Substitutions in a minibinder designed against Salmolysin

The starting design was a helical minibinder of 70 residues, modelled with its first helix lying across a largely helical surface of Salmolysin. All structures and effects on binding described here were computed, and none has been tested by experiment.

Target sequence: MEDIDLLRLRLTSSLRPMGVLWRHIAQEALTVHGISVSGGSALLFIGRLGEGVSHSALAEELGMEPASLVRIVDQLSQAGLLRREQGLHDRRVKTLWFTDAGRELSRKIETELVALRSRVLAPLSKADLEAALRVFHVLEQAAQTRPPNDPMLDKRHDRAAR

Starting binder sequence: SFDGLPKEVQKILFSEFLWNLAGDFQDEQFREGLEDSPETKRFMRFIFDKVRAVDSGDDEAFLALVRALR

Here is the predicted structure of the unmutated complex.
Amino acid sequence: MEDIDLLRLRLTSSLRPMGVLWRHIAQEALTVHGISVSGGSALLFIGRLGEGVSHSALAEELGMEPASLVRIVDQLSQAGLLRREQGLHDRRVKTLWFTDAGRELSRKIETELVALRSRVLAPLSKADLEAALRVFHVLEQAAQTRPPNDPMLDKRHDRAAR
Amino acid sequence: SFDGLPKEVQKILFSEFLWNLAGDFQDEQFREGLEDSPETKRFMRFIFDKVRAVDSGDDEAFLALVRALR
Repeated sequence: MEDIDLLRLRLTSSLRPMGVLWRHIAQEALTVHGISVSGGSALLFIGRLGEGVSHSALAEELGMEPASLVRIVDQLSQAGLLRREQGLHDRRVKTLWFTDAGRELSRKIETELVALRSRVLAPLSKADLEAALRVFHVLEQAAQTRPPNDPMLDKRHDRAAR
Repeated sequence: SFDGLPKEVQKILFSEFLWNLAGDFQDEQFREGLEDSPETKRFMRFIFDKVRAVDSGDDEAFLALVRALR
């Protein structure tokens, strides 16, 4: 096996393992601060998706069972962090909103994650991080299904014509 | 076949196999809202220990792990 083929194998075979490792690191860091990872993830994703997100949309985005998210939202509501409202167009839809305390805690969790990334990734330069992101962009481009008869995109991306 | 691959490649693929077990476990625990359970912590420690054994470069320990987990 050529050296470049081995390097490509190491890269592609590491993608899922590094996601597993990162989730573990993040879970351990949040637990140390007394914040449940599932509860913290729910708060962060409400902020990311926007207040008023439906319960079902949040469960789907988190990749969580709906019943499990109900239990987590109940805990966060009882802690005074979230409130539920009925949807404007369908009263069977529950929408999720921060209280003032929940918004503050969501901000604190984001700050802790910024600090975590700073500590864990400190050995890497900006150039290292940008190179890693280029790998992700290459994978994203390779996964896209191009429309038939669209050769113009190839001409814009071809920088290796030598 | 696996046994016909270079030893370094075998270790990479076996390490990936161990990490996939961890990933499937994490996905199920997160989907059920049970992250941080004592069971989760024990399983992740087990996987970290096995991956460390694979990555140590001890070929006899690596082969023993492969046979035990087949």

Near the beginning of that helix, binder V9 and I12 rested against target L9. In the middle, binder W19 covered a hydrophobic patch, while binder D24 and D27 formed salt bridges with target R16, and D27 also reached target R23. Binder F30 and the nearby loop extended the interface toward target S38 and M64, and the second helix contributed binder M44 and F48. Each step altered the working design, the best binder found up to that point.

The first step was W19L+G23Q+D36M. Binder W19 had lain against target P17, V20 and L21, the backbone of binder G23 had hydrogen-bonded to target R16, and binder D36 had bonded to target T31. The variant came out behind in the prediction and was dropped. It could not be placed reliably on the target, so the loss could not be traced to any one substitution.

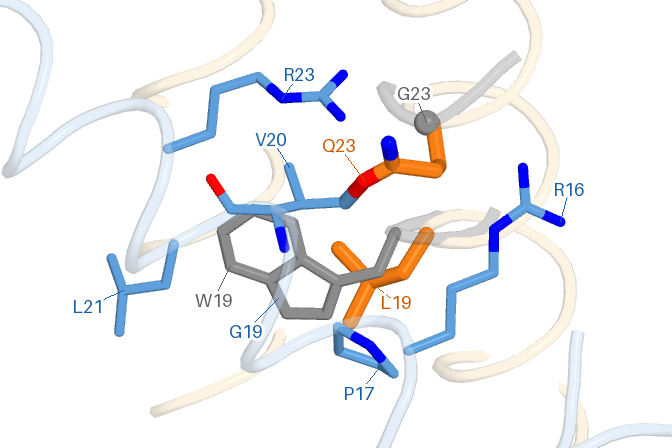
W19L+G23Q near target R16, P17, V20 and L21, with old side chains in gray, new ones in orange and target residues in blue. Throughout, dashed lines are the polar contacts of just the one model drawn; some don't hold up in repeat predictions, and the text doesn't count them.

G33E replaced a loop glycine that only grazed target S38, S68, R71 and I72. It was predicted to weaken binding greatly, and no dependable complex emerged. Glycine fits tight spaces and allows unusual backbone turns, and the loop may have needed either property.

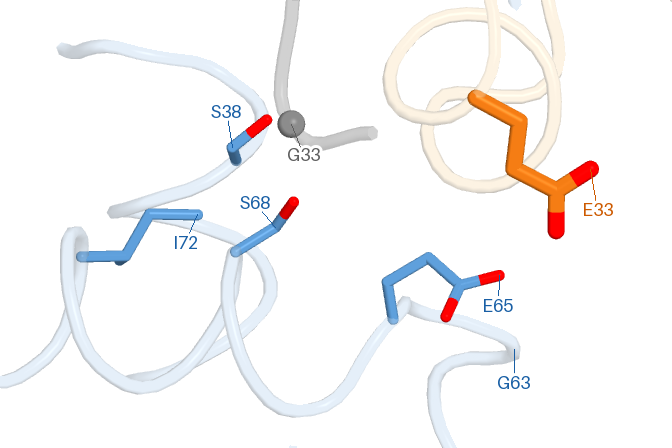
G33E, overlaid on the earlier design's pose, near target S38, E65, S68 and I72.

Next, V9F put an aromatic ring where valine had touched target M1 and L9. The modelled interface deteriorated sharply. The binder's position became uncertain, possibly because the ring was too bulky for the space beside those target residues.

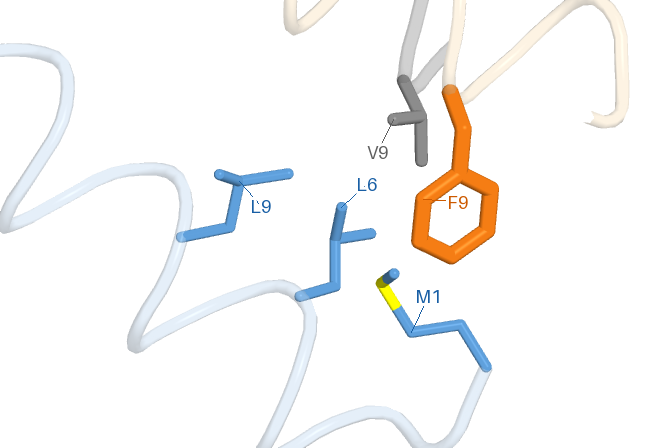
V9F, superimposed on the earlier pose, beside target M1, L6 and L9.

Q26H+F48Q involved two helices. Binder Q26 had hydrogen-bonded to the backbone of target V20 and leaned on target V20 and R23, while binder F48 had met target L21 and H24. The pair came out behind in the prediction, without a well-defined binding arrangement. Histidine may have missed the backbone bond, or glutamine may have been a poor replacement for a nonpolar ring.

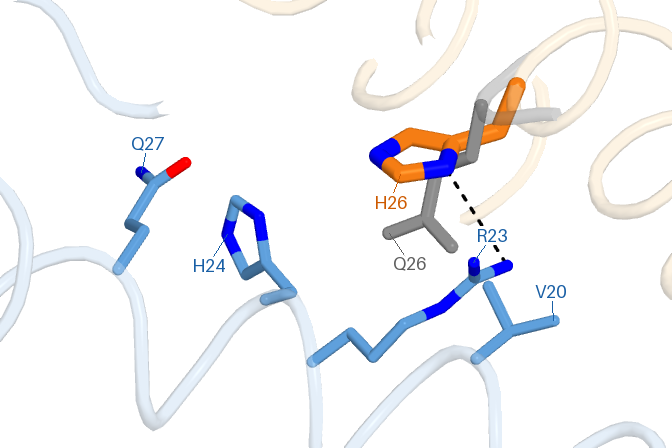
Q26H with target V20, R23, H24 and Q27.

In I12V+N20L+L63E, binder I12 had packed against target L9 and R10, binder N20 had brushed target R16, and binder L63, in the third helix, had no lasting target contact. Predicted binding was much weaker, and no trustworthy placement was found. Reduced packing at position 12 was one possible cause, and a new charge disturbing the binder's own fold was another.

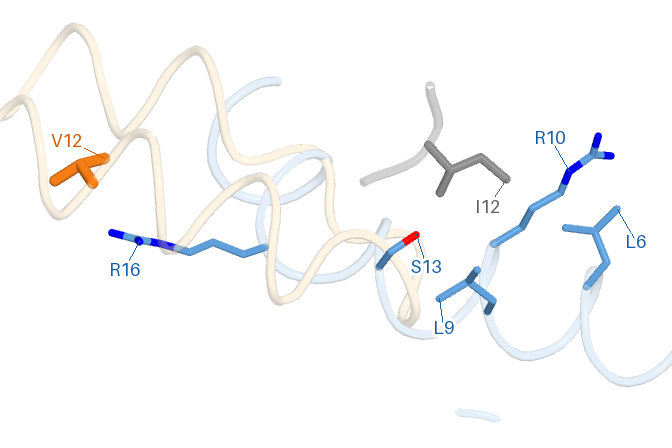
I12V, laid onto the earlier pose, near target L9, R10 and S13.

R31H+G33L combined another replacement of the lightly contacting loop glycine with one at binder R31, which lay against target E65 and shared a backbone hydrogen bond with it. The modelled interface deteriorated, leaving the new contacts unresolved. This fitted a preference for glycine at position 33, although the histidine could also have contributed.

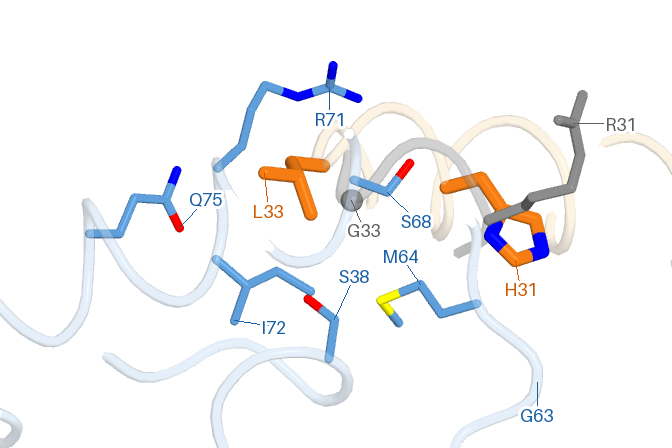
R31H+G33L near target S38, M64, S68 and R71.

E16D+R31L shortened the glutamate resting on target S13 and removed the arginine beside target E65. The variant fell far behind in the prediction, so the starting sequence remained the working design. No credible complex was available to show whether the shorter reach or the lost positive charge mattered more.

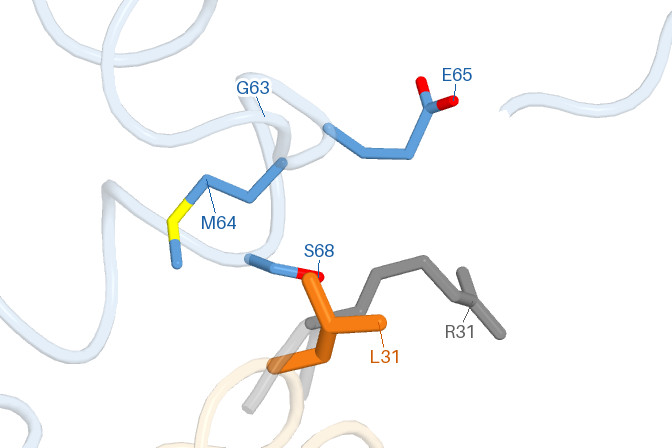
R31L beside target G63, M64, E65 and S68.

E35D+R45D followed. In the binder loop, E35 had touched target Q27 and V37 and hydrogen-bonded to target S38, whereas binder R45 had no persistent target contact. The modelled interface improved greatly, and both substitutions entered the working design. Binder D35 bonded to the side chains of target S36 and S38 and the backbone of target V37 and S38, and binder E16 gained a hydrogen bond to target S13. The shorter aspartate probably held its carboxylate in a better position among these hydroxyl and backbone donors. Binder D45 still made no steady contact, but an indirect contribution could not be excluded.

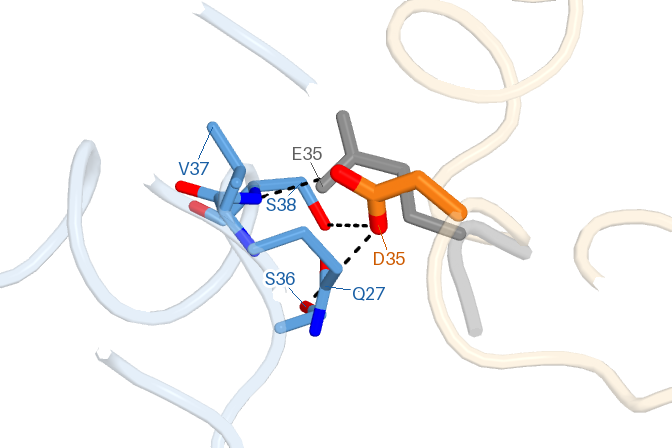
E35D with target Q27, S36, V37 and S38.

E8Q+D35E+F48T neutralized the binder's partner for target R10, restored glutamate beside target S36 to S38, and removed the ring lying on target L21 and H24. Together they were predicted to weaken binding severely. The complex was no longer well defined, and since all three positions had contacted the target, any could have been responsible.

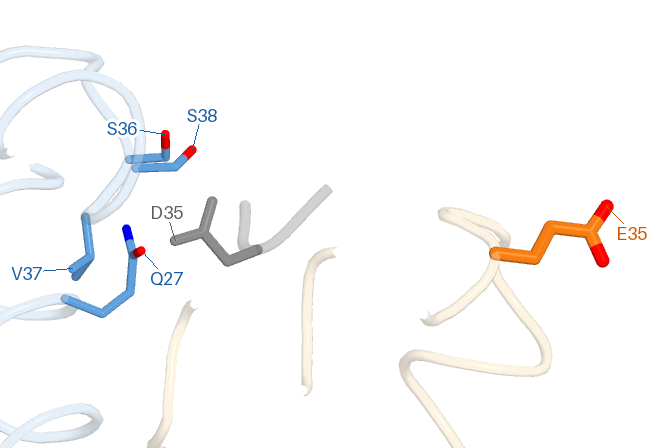
D35E, overlaid on the earlier pose, near target S36, V37 and S38.

W19F, made alone, reduced the size of the aromatic side chain covering target P17, V20 and L21. It came out far behind in the prediction and was not kept. The smaller ring may have supplied too little packing in this particular sequence, though there was no reliable bound structure to confirm that.

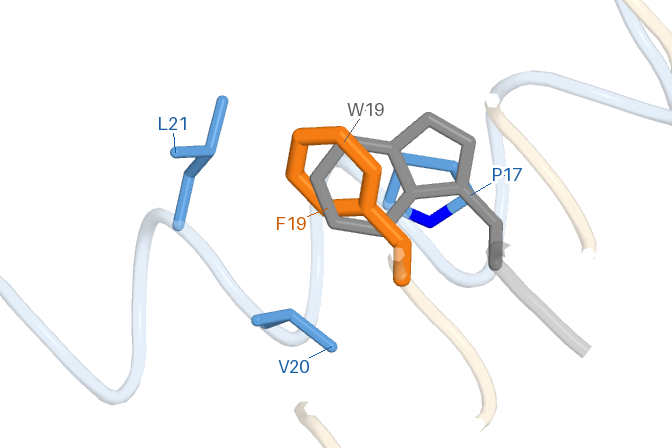
W19F against target P17, V20 and L21.

D35E+D49E+A53I lengthened the aspartate bonded to target S36, V37 and S38 and changed two second-helix residues that lacked regular target contact. The modelled interface deteriorated. Binder E35 merely rested on target V37, without the aspartate's hydrogen bonds, and binder E16 lost its bond to target S13. This suggested that side-chain length mattered at position 35, since the charge was unchanged.

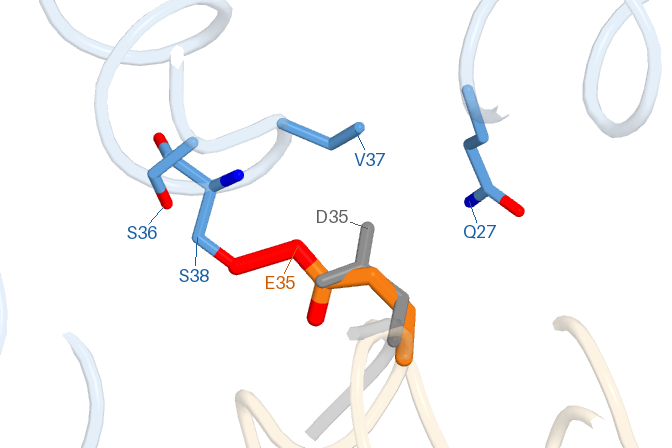
D35E alongside target Q27, S36, V37 and S38.

L13Y's position and the loop aspartate were next.

The next pair, L13I+D35Y, replaced that same aspartate and a leucine in marginal contact with target L9. Binding was predicted to weaken. Binder Y35 lay against target R23 and V37, while binder I13 made no steady contact. Binder D36 gained a bond to the backbone of target V37, but binder F30 lost target V37 and S38, and binder F48 lost target L21. The tyrosine's packing apparently did not make up for the lost hydrogen bonds.

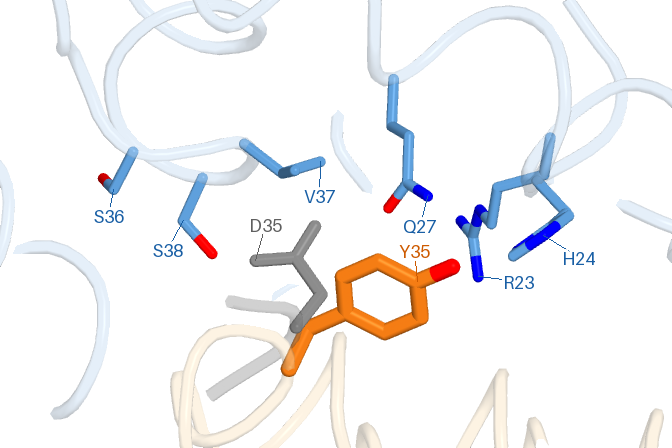
D35Y near target R23, Q27, V37 and S38.

V9L+R31K+F48L made three conservative exchanges. In the working design, binder V9 touched target M1, and binder F48 touched target L21 and H24. Binder R31 met target M64, formed a salt bridge with target E65, and bonded through its backbone to target E65 and S68. The modelled interface deteriorated markedly, and the binder had no clear placement. Preserving charge and hydrophobicity was evidently insufficient, perhaps because shape mattered at one or more of these sites.

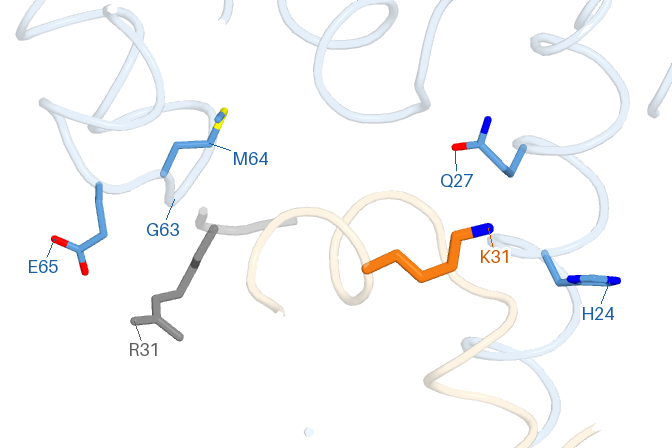
R31K, superimposed on the earlier pose, near target G63, M64 and E65.

L13Y+W19F+E32K changed the leucine grazing target L9, the tryptophan on target P17, V20 and L21, and a glutamate whose backbone bonded to target S68 and R71. The combination came out ahead in the prediction and became the working design. Binder Y13 now packed against target L9, binder F19 and K32 kept their predecessors' contacts, and binder F48 reached target V20. Some interactions were lost, including the salt bridge from binder R31 to target E65. Because W19F alone had fared poorly, one or both companions probably compensated, through the tyrosine's added packing or a more favorable charge in the region of target E65.

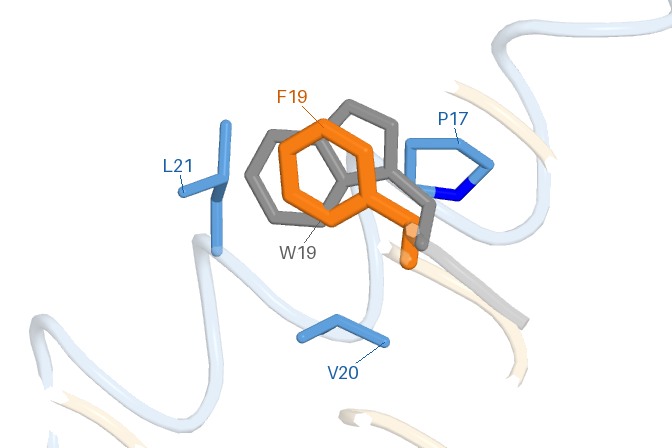
W19F with target P17, V20 and L21.

D27K+F30A reversed the charge paired with target R16 and R23 and removed a ring nestled among target V37, S38, S41, L62 and M64. The step was predicted to weaken binding. Binder K27 found no steady partner, and binder A30 only skimmed the surface, although binder D35 picked up a salt bridge with target R23. Repulsion from the arginines and lost hydrophobic packing were both plausible causes.

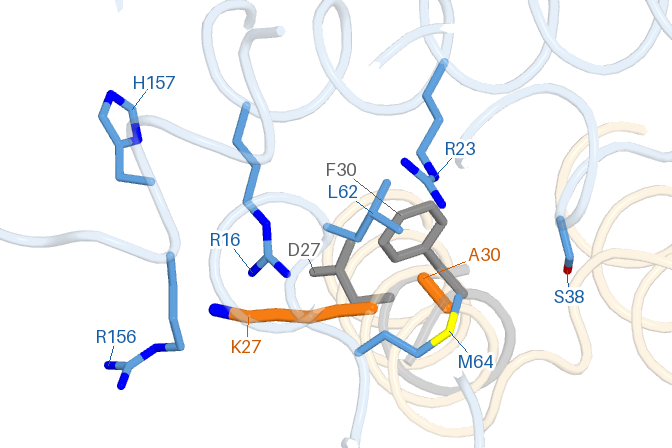
D27K+F30A near target R16, R23, S38, L62 and M64.

F19Y added a hydroxyl to the ring facing target P17, V20 and L21. In the prediction it finished far behind the working design, with no convincing bound arrangement. The likely difficulty was burying a polar group against a nonpolar patch that offered little hydrogen bonding.

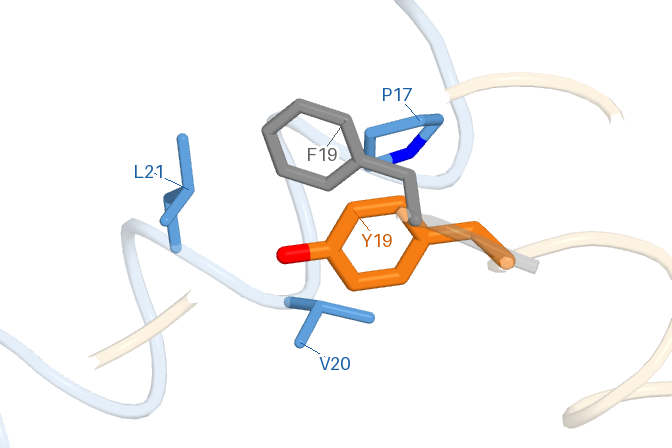
F19Y beside target P17, V20 and L21.

L69F enlarged a third-helix residue that had no sustained contact with the target. The modelled interface improved, and the substitution was carried forward. Binder F69 also stayed off the target, and the only new contact was between binder E8 and target L6. The contacts did not readily explain the gain, which may have come from packing within the binder.

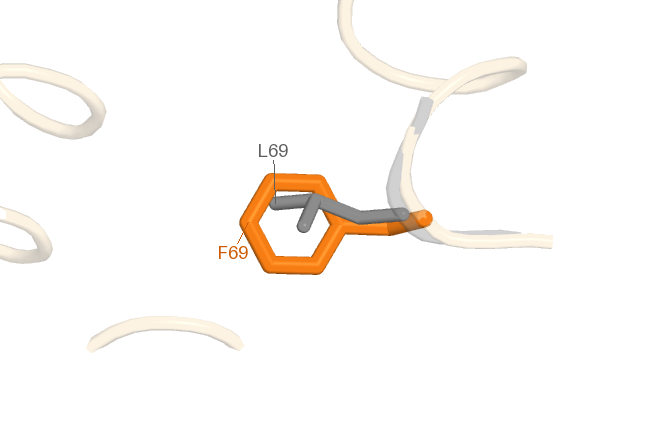
L69F, with no target residue close enough to be drawn.

V9W+I12S enlarged the valine on target M1 and L9 and put a small polar residue in place of the isoleucine on target L9 and R10. Predicted binding weakened substantially, and the binder's position could not be established. Crowding at position 9 and lost nonpolar contact at position 12 would each have fitted the earlier steps.

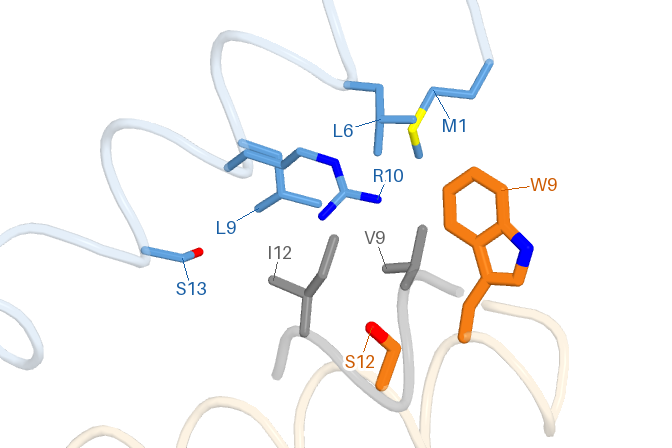
V9W+I12S, laid onto the earlier pose, near target M1, L6, L9 and R10.

Q26E placed an acid where glutamine had touched target V20 and R23 and bonded to the backbone of target V20. It came out behind in the prediction and was set aside. Binder E26 gained a salt bridge with target R23 and a hydrogen bond to target Q27, but the backbone bond disappeared, as did a bond from binder N20 to target R16. Glutamine can donate a hydrogen bond to a backbone carbonyl and glutamate cannot, which may have outweighed the new charge pair.

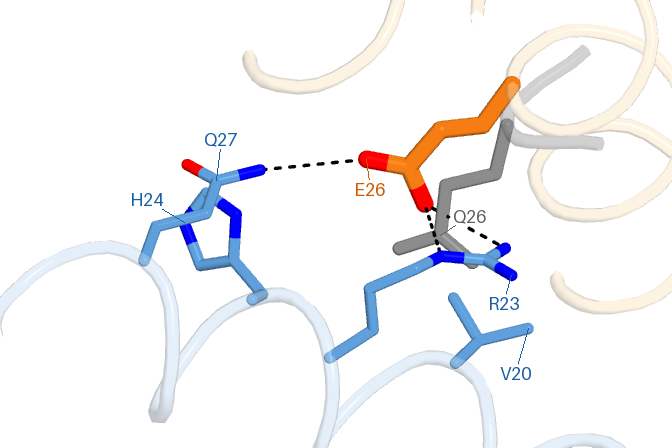
Q26E with target V20, R23, H24 and Q27.

The best design overall carried L13Y+W19F+E32K+E35D+R45D+L69F. It came out far ahead of the start in the prediction, and its interface was modelled with confidence.

Final binder sequence: SFDGLPKEVQKIYFSEFLFNLAGDFQDEQFRKGLDDSPETKRFMDFIFDKVRAVDSGDDEAFLALVRAFR

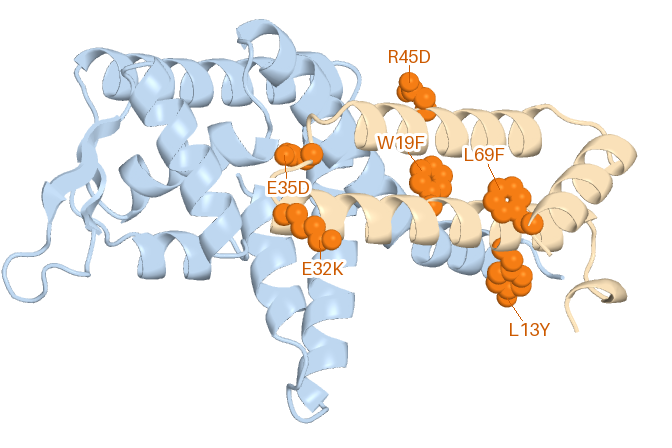
The whole final complex, with the target in pale blue, the binder in pale orange and the side chains that differ from the start as orange spheres.

Taken together, the predictions favored a binder with closely fitted hydrophobic residues along its first helix: V9, I12 and Y13 around target L9, a nonpolar aromatic at position 19 on target P17, V20 and L21, and F30 against target V37 and M64. Binder F48 supported the central patch, and phenylalanine at position 19 was favored only in the company of L13Y+E32K. The preferred polar contacts paired binder E8 with target R10, binder D24 and D27 with the target R16 and R23 region, and the amide of binder Q26 with the backbone of target V20. The backbone of binder residues 31 and 32 engaged target E65, S68 and R71. In the binder loop, the predictions favored glycine at 33 and a short aspartate at 35, facing target V37 and S38. Single substitutions argued against a bulky ring at binder position 9, tyrosine at 19, and glutamate at 26 or 33. With less certainty, combined substitutions argued against smaller side chains at 12, 30 and 48, a positive charge at 27, and longer residues at 35.